Side-chain swaps in a minibinder against a cyanobacterial transcriptional regulator

The target was a transcriptional regulator from Cyanobacteriota.

Target sequence: MKEMKMPTSDSYRESLIESLKDAEHAGGFIGAILEEKDPEPALLRNAIRKVIEARIRMNALSESAKEHHEKLDKMLTESGGSEIYCLVELLEALGFKLEITVADPEWSADSESTDFGESELSPEPANL

Starting binder sequence: SKFEIIEILEIYKEDDYLEIEVEYKDDDGIEYGELFIKNGKVYLYNDFFVKILDKKDTKSVLEFLQ

A model of the two together, with the target as the first chain:
């Protein structure tokens, strides 16, 4: 009697991206990849792309996040992100555990409102 | 033994790695996940974990995919 968490009428990739809409899950997903003993930059790049896709689907990807992602994705593609892995390996050798946790988002979705559509039609006073 | 592919659901091929959606079996039963395969290494992951498969399970996956 197994609990079916992810019905597969759609692809599993679709279900995974849907679950990554949860910020805690997304942070854990990336963090687990950074903790992997045998780091692989293409795996990290792939994971980040899925998290970014989840944010896009939520209409919750800020312009700043988009710009940083594009820059990082290119760096991971071109150089493999060796500085990231060097840092992670050093921290683990020193006995630290790298974890990614949700920051305290004090406000939410502040940039998605487009209330500019109001009509500023002031009726003219009738002078006749 | 501990890890067994039940069904390959989808294959995504990139220039230097494979990403494969799978239904697989482990000690907890039948589960869904993704395999990421590059340079003879196989990672299994979902939304909360990733692990590199050990040598035995890696060999089994690579043989299954041939």
């Amino acid at each position: 009697m197994k609990e079916m968490k992810m019905p597969t009428s759609d692809s599993y990739r679709e279900s995974l991206i849907e679950s990554l809409k949860d910020a805690e899950h997304a942070g854990g997903f990336i963090g687990a990849i950074l903790e992997e003993k045998d780091p692989e930059p293409a795996l990290l790049r792939n994971a980040i792309r899925k998290v970014i896709e989840a944010r896009i689907r939520m209409n919750a990807l800020s312009e700043s996040a988009k710009e940083h992602h594009e820059k990082l994705d290119k760096m991971l593609t071109e150089s493999g992100g060796s500085e990231i892995y060097c840092l992670v390996e050093l921290l683990e050798a020193l006995g630290f555990k790298l974890e990614i946790t949700v920051a305290d988002p004090e406000w939410s979705a502040d940039s998605e409102s487009t209330d500019f559509g109001e009509s500023e039609l002031s009726p003219e006073p009738a002078n006749l | 033994s501990k890890f067994e592919i039940i069904e390959i659901l989808e294959i995504y091929k990139e220039d230097d790695y494979l990403e494969i959606e799978v239904e697989y079996k482990d000690d907890d039963g039948i589960e869904y996940g993704e395999l990421f395969i590059k340079n003879g290494k196989v990672y299994l992951y979902n939304d909360f974990f990733v692990k590199i498969l050990d040598k035995k399970d890696t060999k089994s996956v690579l043989e299954f995919l041939q």

All structures and binding changes described here were computational predictions, not experimental observations.

1. The first swap, F36Y, was predicted to be very harmful. On the binder's third strand, F36 had rested against target E40, A42 and L43, whereas the tyrosine variant could not be placed with confidence. That patch may have had no room or hydrogen-bonding partner for the added hydroxyl. The starting design stayed.

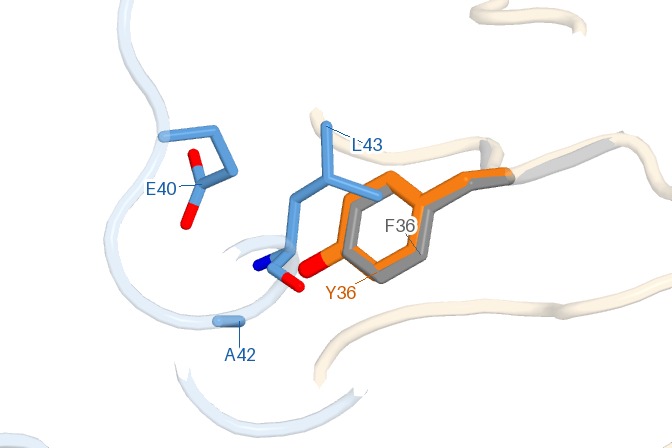
F36Y overlaid on the earlier pose, with the old side chain gray, the new one orange, and target E40, A42 and L43 blue. Only one of the repeated predictions is pictured each time, with dashes for its possible hydrogen bonds; the description keeps to bonds found in a majority of the models.

2. E21D, on the second strand, was predicted to be helpful and was carried forward. The shorter acid kept its hydrogen bonds to the backbone of target Y12 and R13, while its packing shifted from S11 and Y12 to Y12 and R13. Binder D16 also gained a salt bridge to target R45, so the shortening perhaps let the binder settle more snugly.

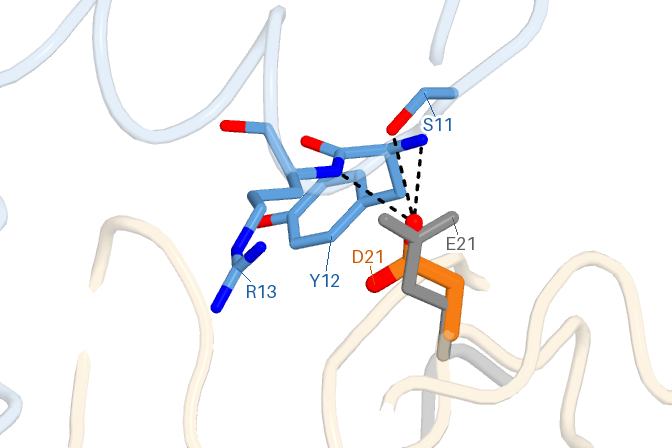
E21D beside target S11, Y12 and R13.

3. Together, D21E, E34K and D47E were predicted to be very harmful and were dropped. No reliable binding pose emerged. Previously, binder D21 had held the target backbone, E34 had paired with target K50, and D47 had hydrogen-bonded to target Y12 and S19. A lysine facing K50 could have been repelled, but this round did not separate the swaps.

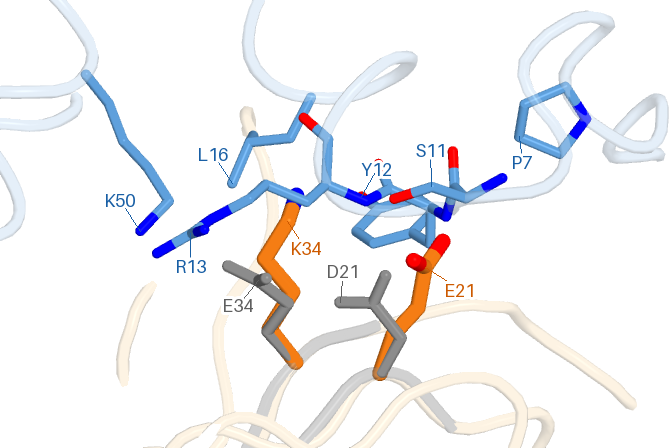
E34K and D21E overlaid on the earlier pose, near target Y12, R13 and K50.

4. The prediction for K38Y, on the third strand, was strongly harmful, so the lysine stayed. Tyrosine lay against target E40 and A42 but could not replace the salt bridge to E40, and binder F36 and I52 lost packing with target E40 and D38, respectively. Binder K41 picked up a bridge to E40, apparently too little to make up for the lost charge.

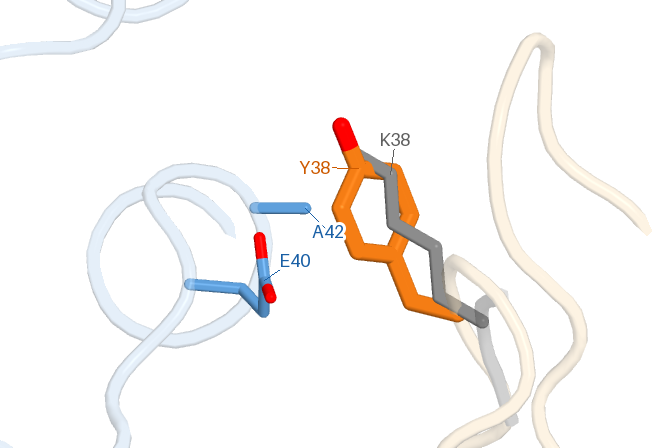
K38Y with target E40 and A42.

5. D21K, F36R and D47Q were jointly predicted to be very harmful and were discarded. The variant had no dependable placement on the target. Lysine could not accept backbone hydrogen bonds as binder D21 probably had, arginine put a charge where F36 had met target A42 and L43, and glutamine altered the partner of target Y12 and S19. Any of these could have contributed.

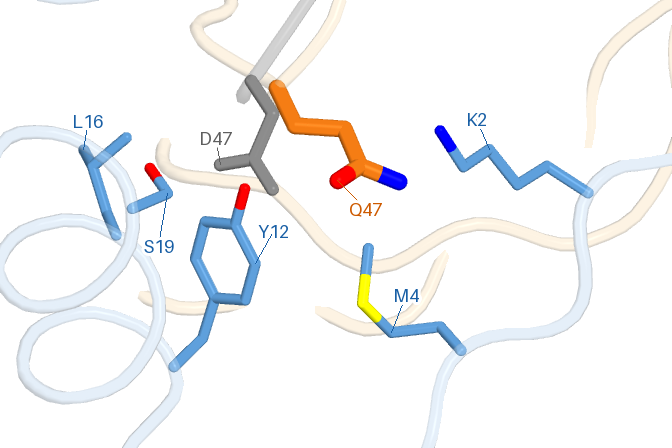
D47Q overlaid on the earlier pose, near target Y12, L16 and S19.

6. E10D, on the first strand, came out as harmful in the prediction and was not kept. The glutamate had only grazed target D10, and the aspartate only grazed target S11. Binder D21 lost its packing against target R13, but the swapped residue's own contacts did not explain the result.

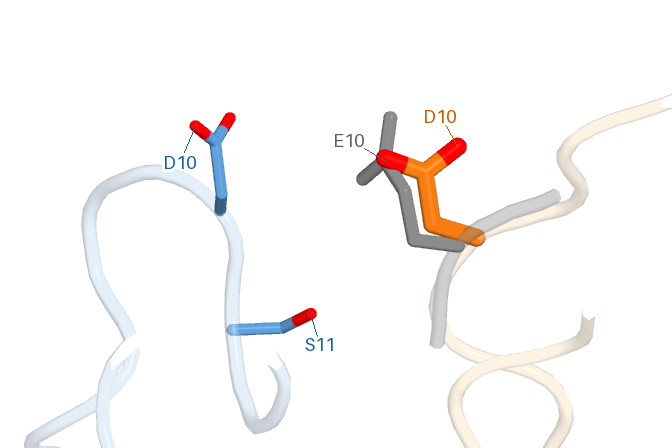
E10D near target D10 and S11.

7. The loop swap Y17N was predicted to be very helpful and gave the new best design so far. Asparagine kept the hydrogen bond to target N46 while giving up the ring's packing against A42 and N46. Binder E14 gained a salt bridge to target R49, and binder E19 packed against N46, although some contacts with target Y12 and the bond from binder Y45 to N46 disappeared. A compact polar group may have let its neighbours approach this helix more comfortably.

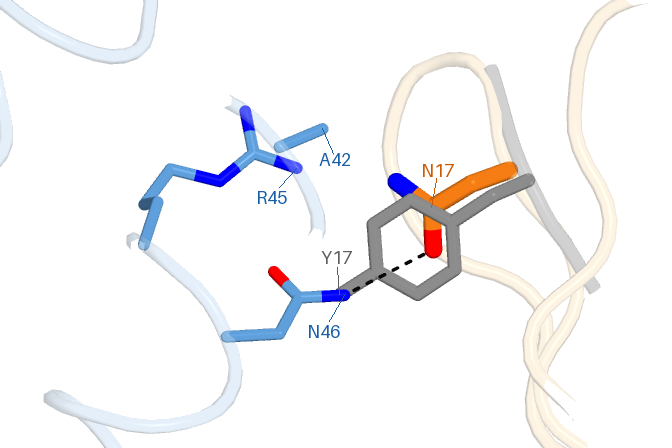
Y17N with target A42, R45 and N46.

8. Lengthening a loop acid with D47E was predicted to be harmful, and the aspartate was retained. It had touched target L16 and S19 and hydrogen-bonded to S19, whereas glutamate merely leaned on S19. The extra methylene probably carried the carboxylate past its hydrogen-bonding position.

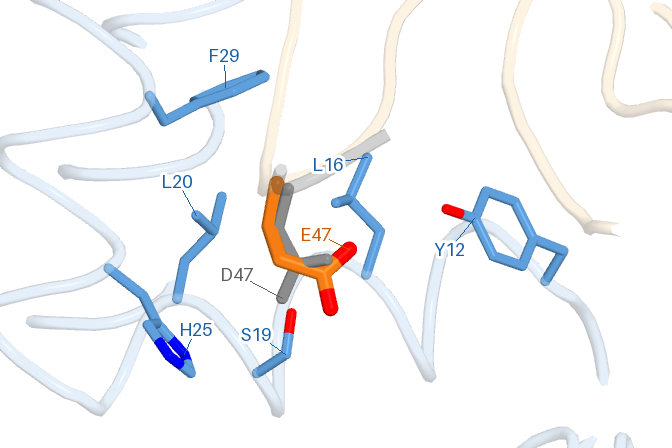
D47E among target Y12, L16, S19 and H25.

9. E19D, on the second strand, was predicted to be very harmful and was set aside. Glutamate had formed salt bridges with target R13 and K50 and a hydrogen bond to N46. Aspartate reached only R13, and binder N17 also lost its bond to N46. With the charge unchanged, reach seemed to be what mattered.

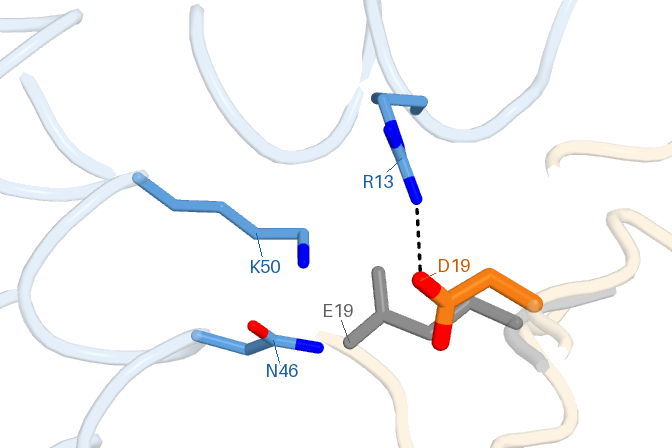
E19D with target R13, N46 and K50.

10. For D47F the predicted effect was harmful, leaving the best design so far unchanged. The ring spread across target Y12, S15, L16 and S19, and its backbone bonded to target H25, but the hydrogen bond to S19 was gone. Glutamate had lost the same bond, suggesting that it was worth more than broader packing.

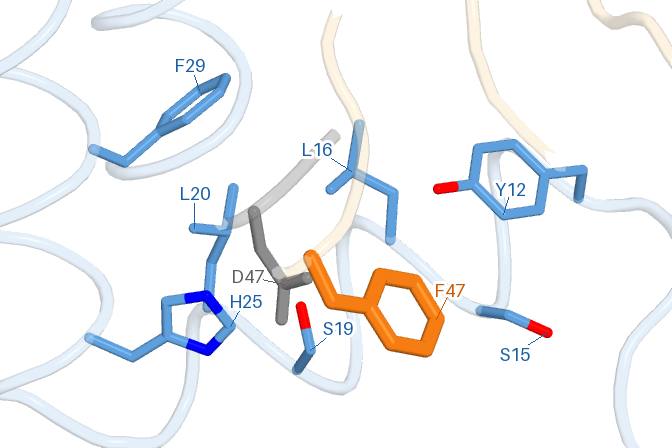
D47F among target Y12, S15, L16, S19 and H25.

11. L9F, on the first strand, was predicted to be harmful and was dropped. Leucine had just brushed target Y12, and phenylalanine made no lasting contact. Binder Y32 and E34 gained packing against target M6 and Y12, respectively, so the contacts offered no clear reason for the decline.

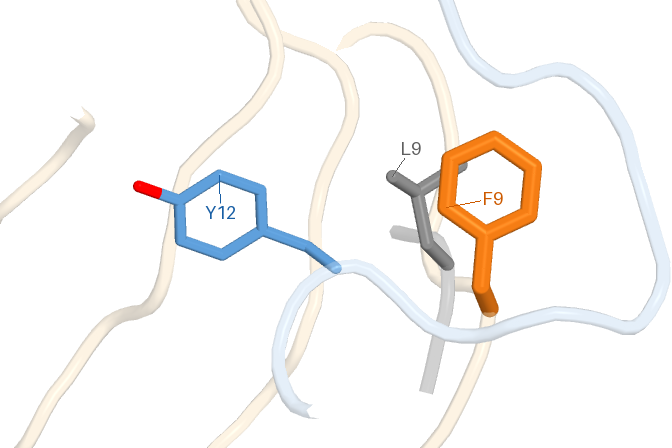
L9F near target Y12.

12. The loop swap D15W was computed to be harmful and went no further. It exchanged a salt bridge to target R45 for packing against N46 and R49, and binder E14 lost its bridge to R49. This arginine-bearing part of the target seemed to suit an acid better than a bulky ring.

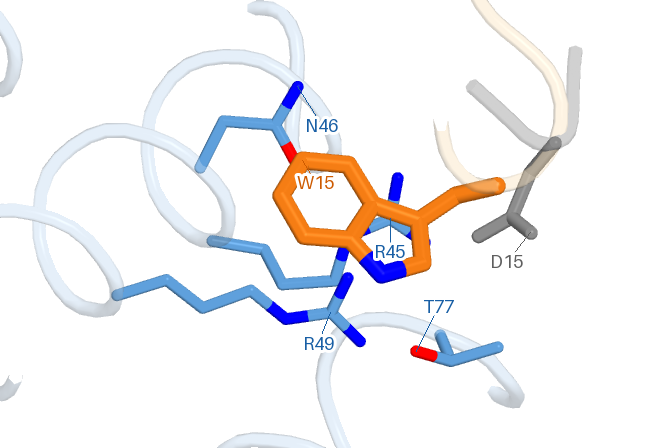
D15W with target R45, N46 and R49.

13. The combination of K13P, E34Q and V50A was predicted to be helpful, and all were carried forward. Binder position 13 had no persistent target contact before or after. Q34, on the third strand, traded salt bridges with target R13 and K50 for packing against Y12, while A50, on the fifth, kept touching target I33 but left A32. Binder D21 regained its bond to the backbone of target Y12, and binder E14 lost its bridge to target R49. No single swap could be credited.

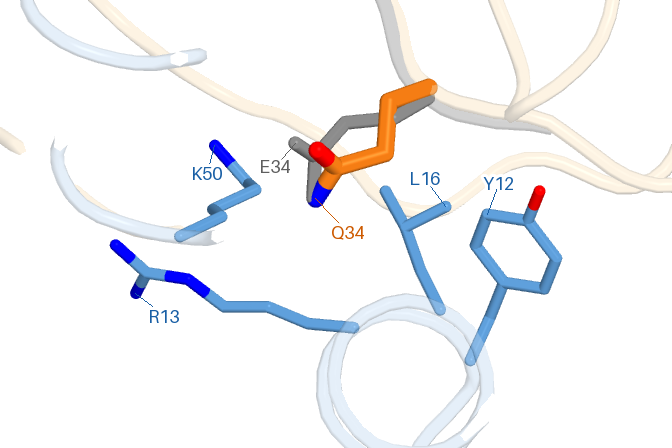
E34Q with target Y12, R13, L16 and K50.

14. Repeated on this new background, E19D was predicted to be harmful, and glutamate stayed. This time aspartate held target K50 and let go of R13 and N46. Despite new contacts elsewhere, including binder E14 with target R49, the shorter acid again appeared unable to span the site.

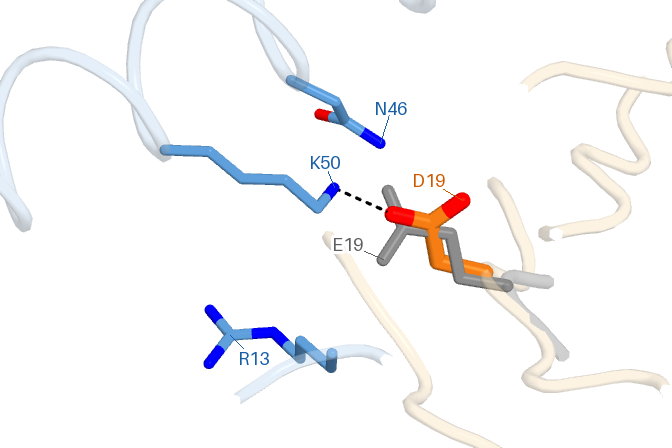
E19D beside target R13, N46 and K50.

15. F48Y was predicted to be harmless, but brought no gain and was not adopted. Either ring at this loop position only skimmed target A32, which probably left the hydroxyl little to contribute or disturb.

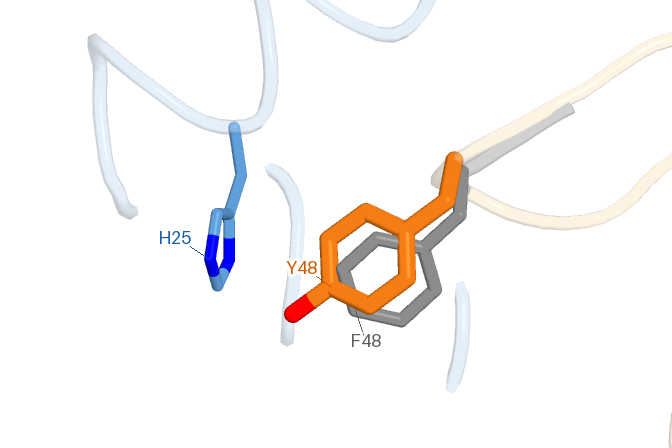
F48Y near target H25.

16. D15E, F48Y and I52K together were harmless in the prediction, leaving the best design so far in place. Binder D15 had by then no stable target contact, whereas E15 bridged to target R45 and R49. Y48 made no lasting contact, and K52 added a salt bridge to target D38. The new charge pairs brought no evident net benefit.

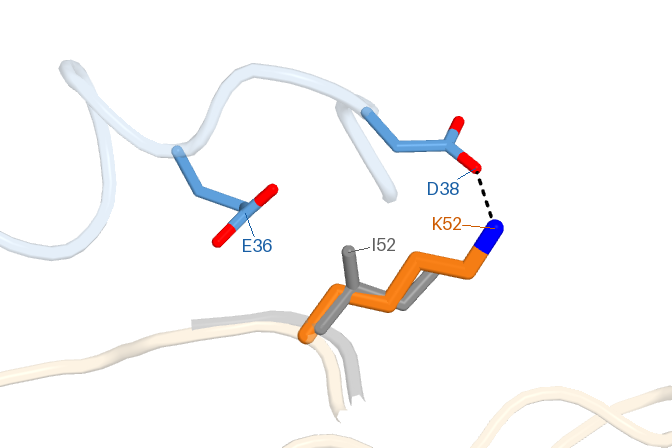
I52K with target E36 and D38.

17. Alone, I52K on the fifth strand was predicted to be harmless and was not taken up. Lysine kept the backbone hydrogen bond to target E36 and the packing against D38, trading packing against E36 for a salt bridge to D38. The exchange seemed roughly even, with the backbone bond indifferent to which side chain was present.

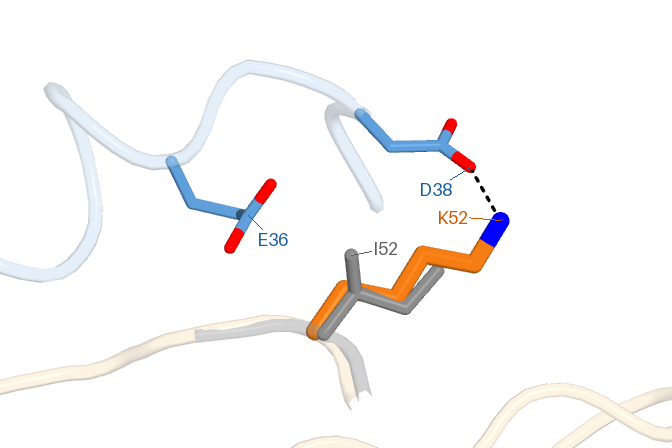
I52K alone, beside target E36 and D38.

18. K41R, on the fourth strand, was predicted to be very harmful and was rejected. Arginine kept the salt bridge to target D38 and added a hydrogen bond to the backbone of P39, but lost lysine's packing against D38. Its broad guanidinium may have fitted this target loop poorly, though the contacts hardly accounted for so large an effect.

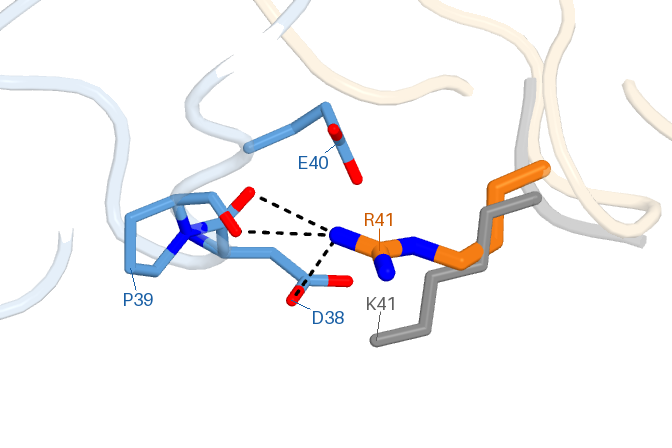
K41R with target D38, P39 and E40.

19. As a set, I30M, K38R and Y43W were predicted to be very harmful and were not kept. Binder position 30 made no sustained target contact either way. R38 retained the salt bridge to target E40 without the packing. W43, on the fourth strand, still lay against target E36, E40 and L43, but hydrogen-bonded to E36 instead of the D38 backbone. Larger groups may have crowded this loop, although the swaps were not tested separately.

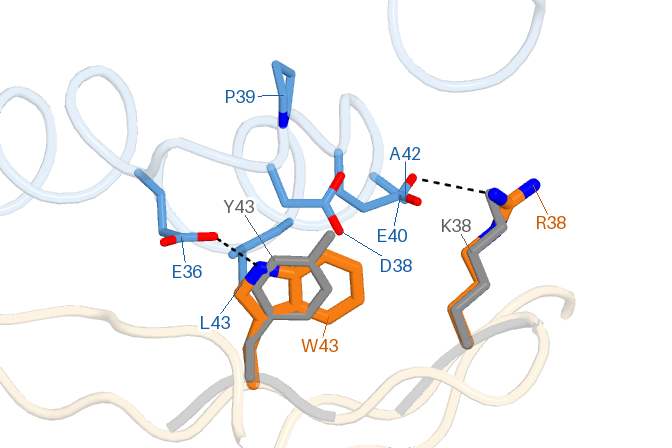
Y43W and K38R with target E36, D38, E40 and L43.

The best design overall came from round 13 and carried K13P, Y17N, E21D, E34Q and V50A. Its interface was modelled with confidence, and it was predicted to bind far better than the start.

Final binder sequence: SKFEIIEILEIYPEDDNLEIDVEYKDDDGIEYGQLFIKNGKVYLYNDFFAKILDKKDTKSVLEFLQ

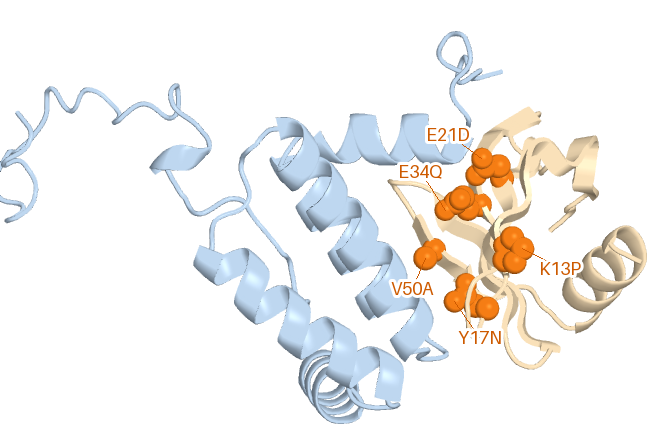
The final complex, with the target pale blue, the binder pale orange and the side chains changed from the start as orange spheres.

The predictions favored closely sized polar side chains on the binder: aspartate at 21 for the backbone of target Y12 and R13, asparagine at 17 for target N46, glutamate at 19 to span target R13, N46 and K50, and aspartate at 47 for target S19. They also favored lysines at binder 38 and 41, facing target E40 and D38. Binder F36, Y43 and Y45 formed an aromatic cluster around target L43, though Y45 was never varied. Binder P13, Q34 and A50 were favored only as a group, while 48 tolerated tyrosine and 52 tolerated lysine.

The predictions argued against shortening binder 19, enlarging 47, putting tyrosine at 36 or 38, using arginine at 41, or adding rings at 9 or 15. On this target, extra packing or salt bridges did not reliably improve predicted binding, and a side chain's length and shape often mattered even when its charge stayed the same.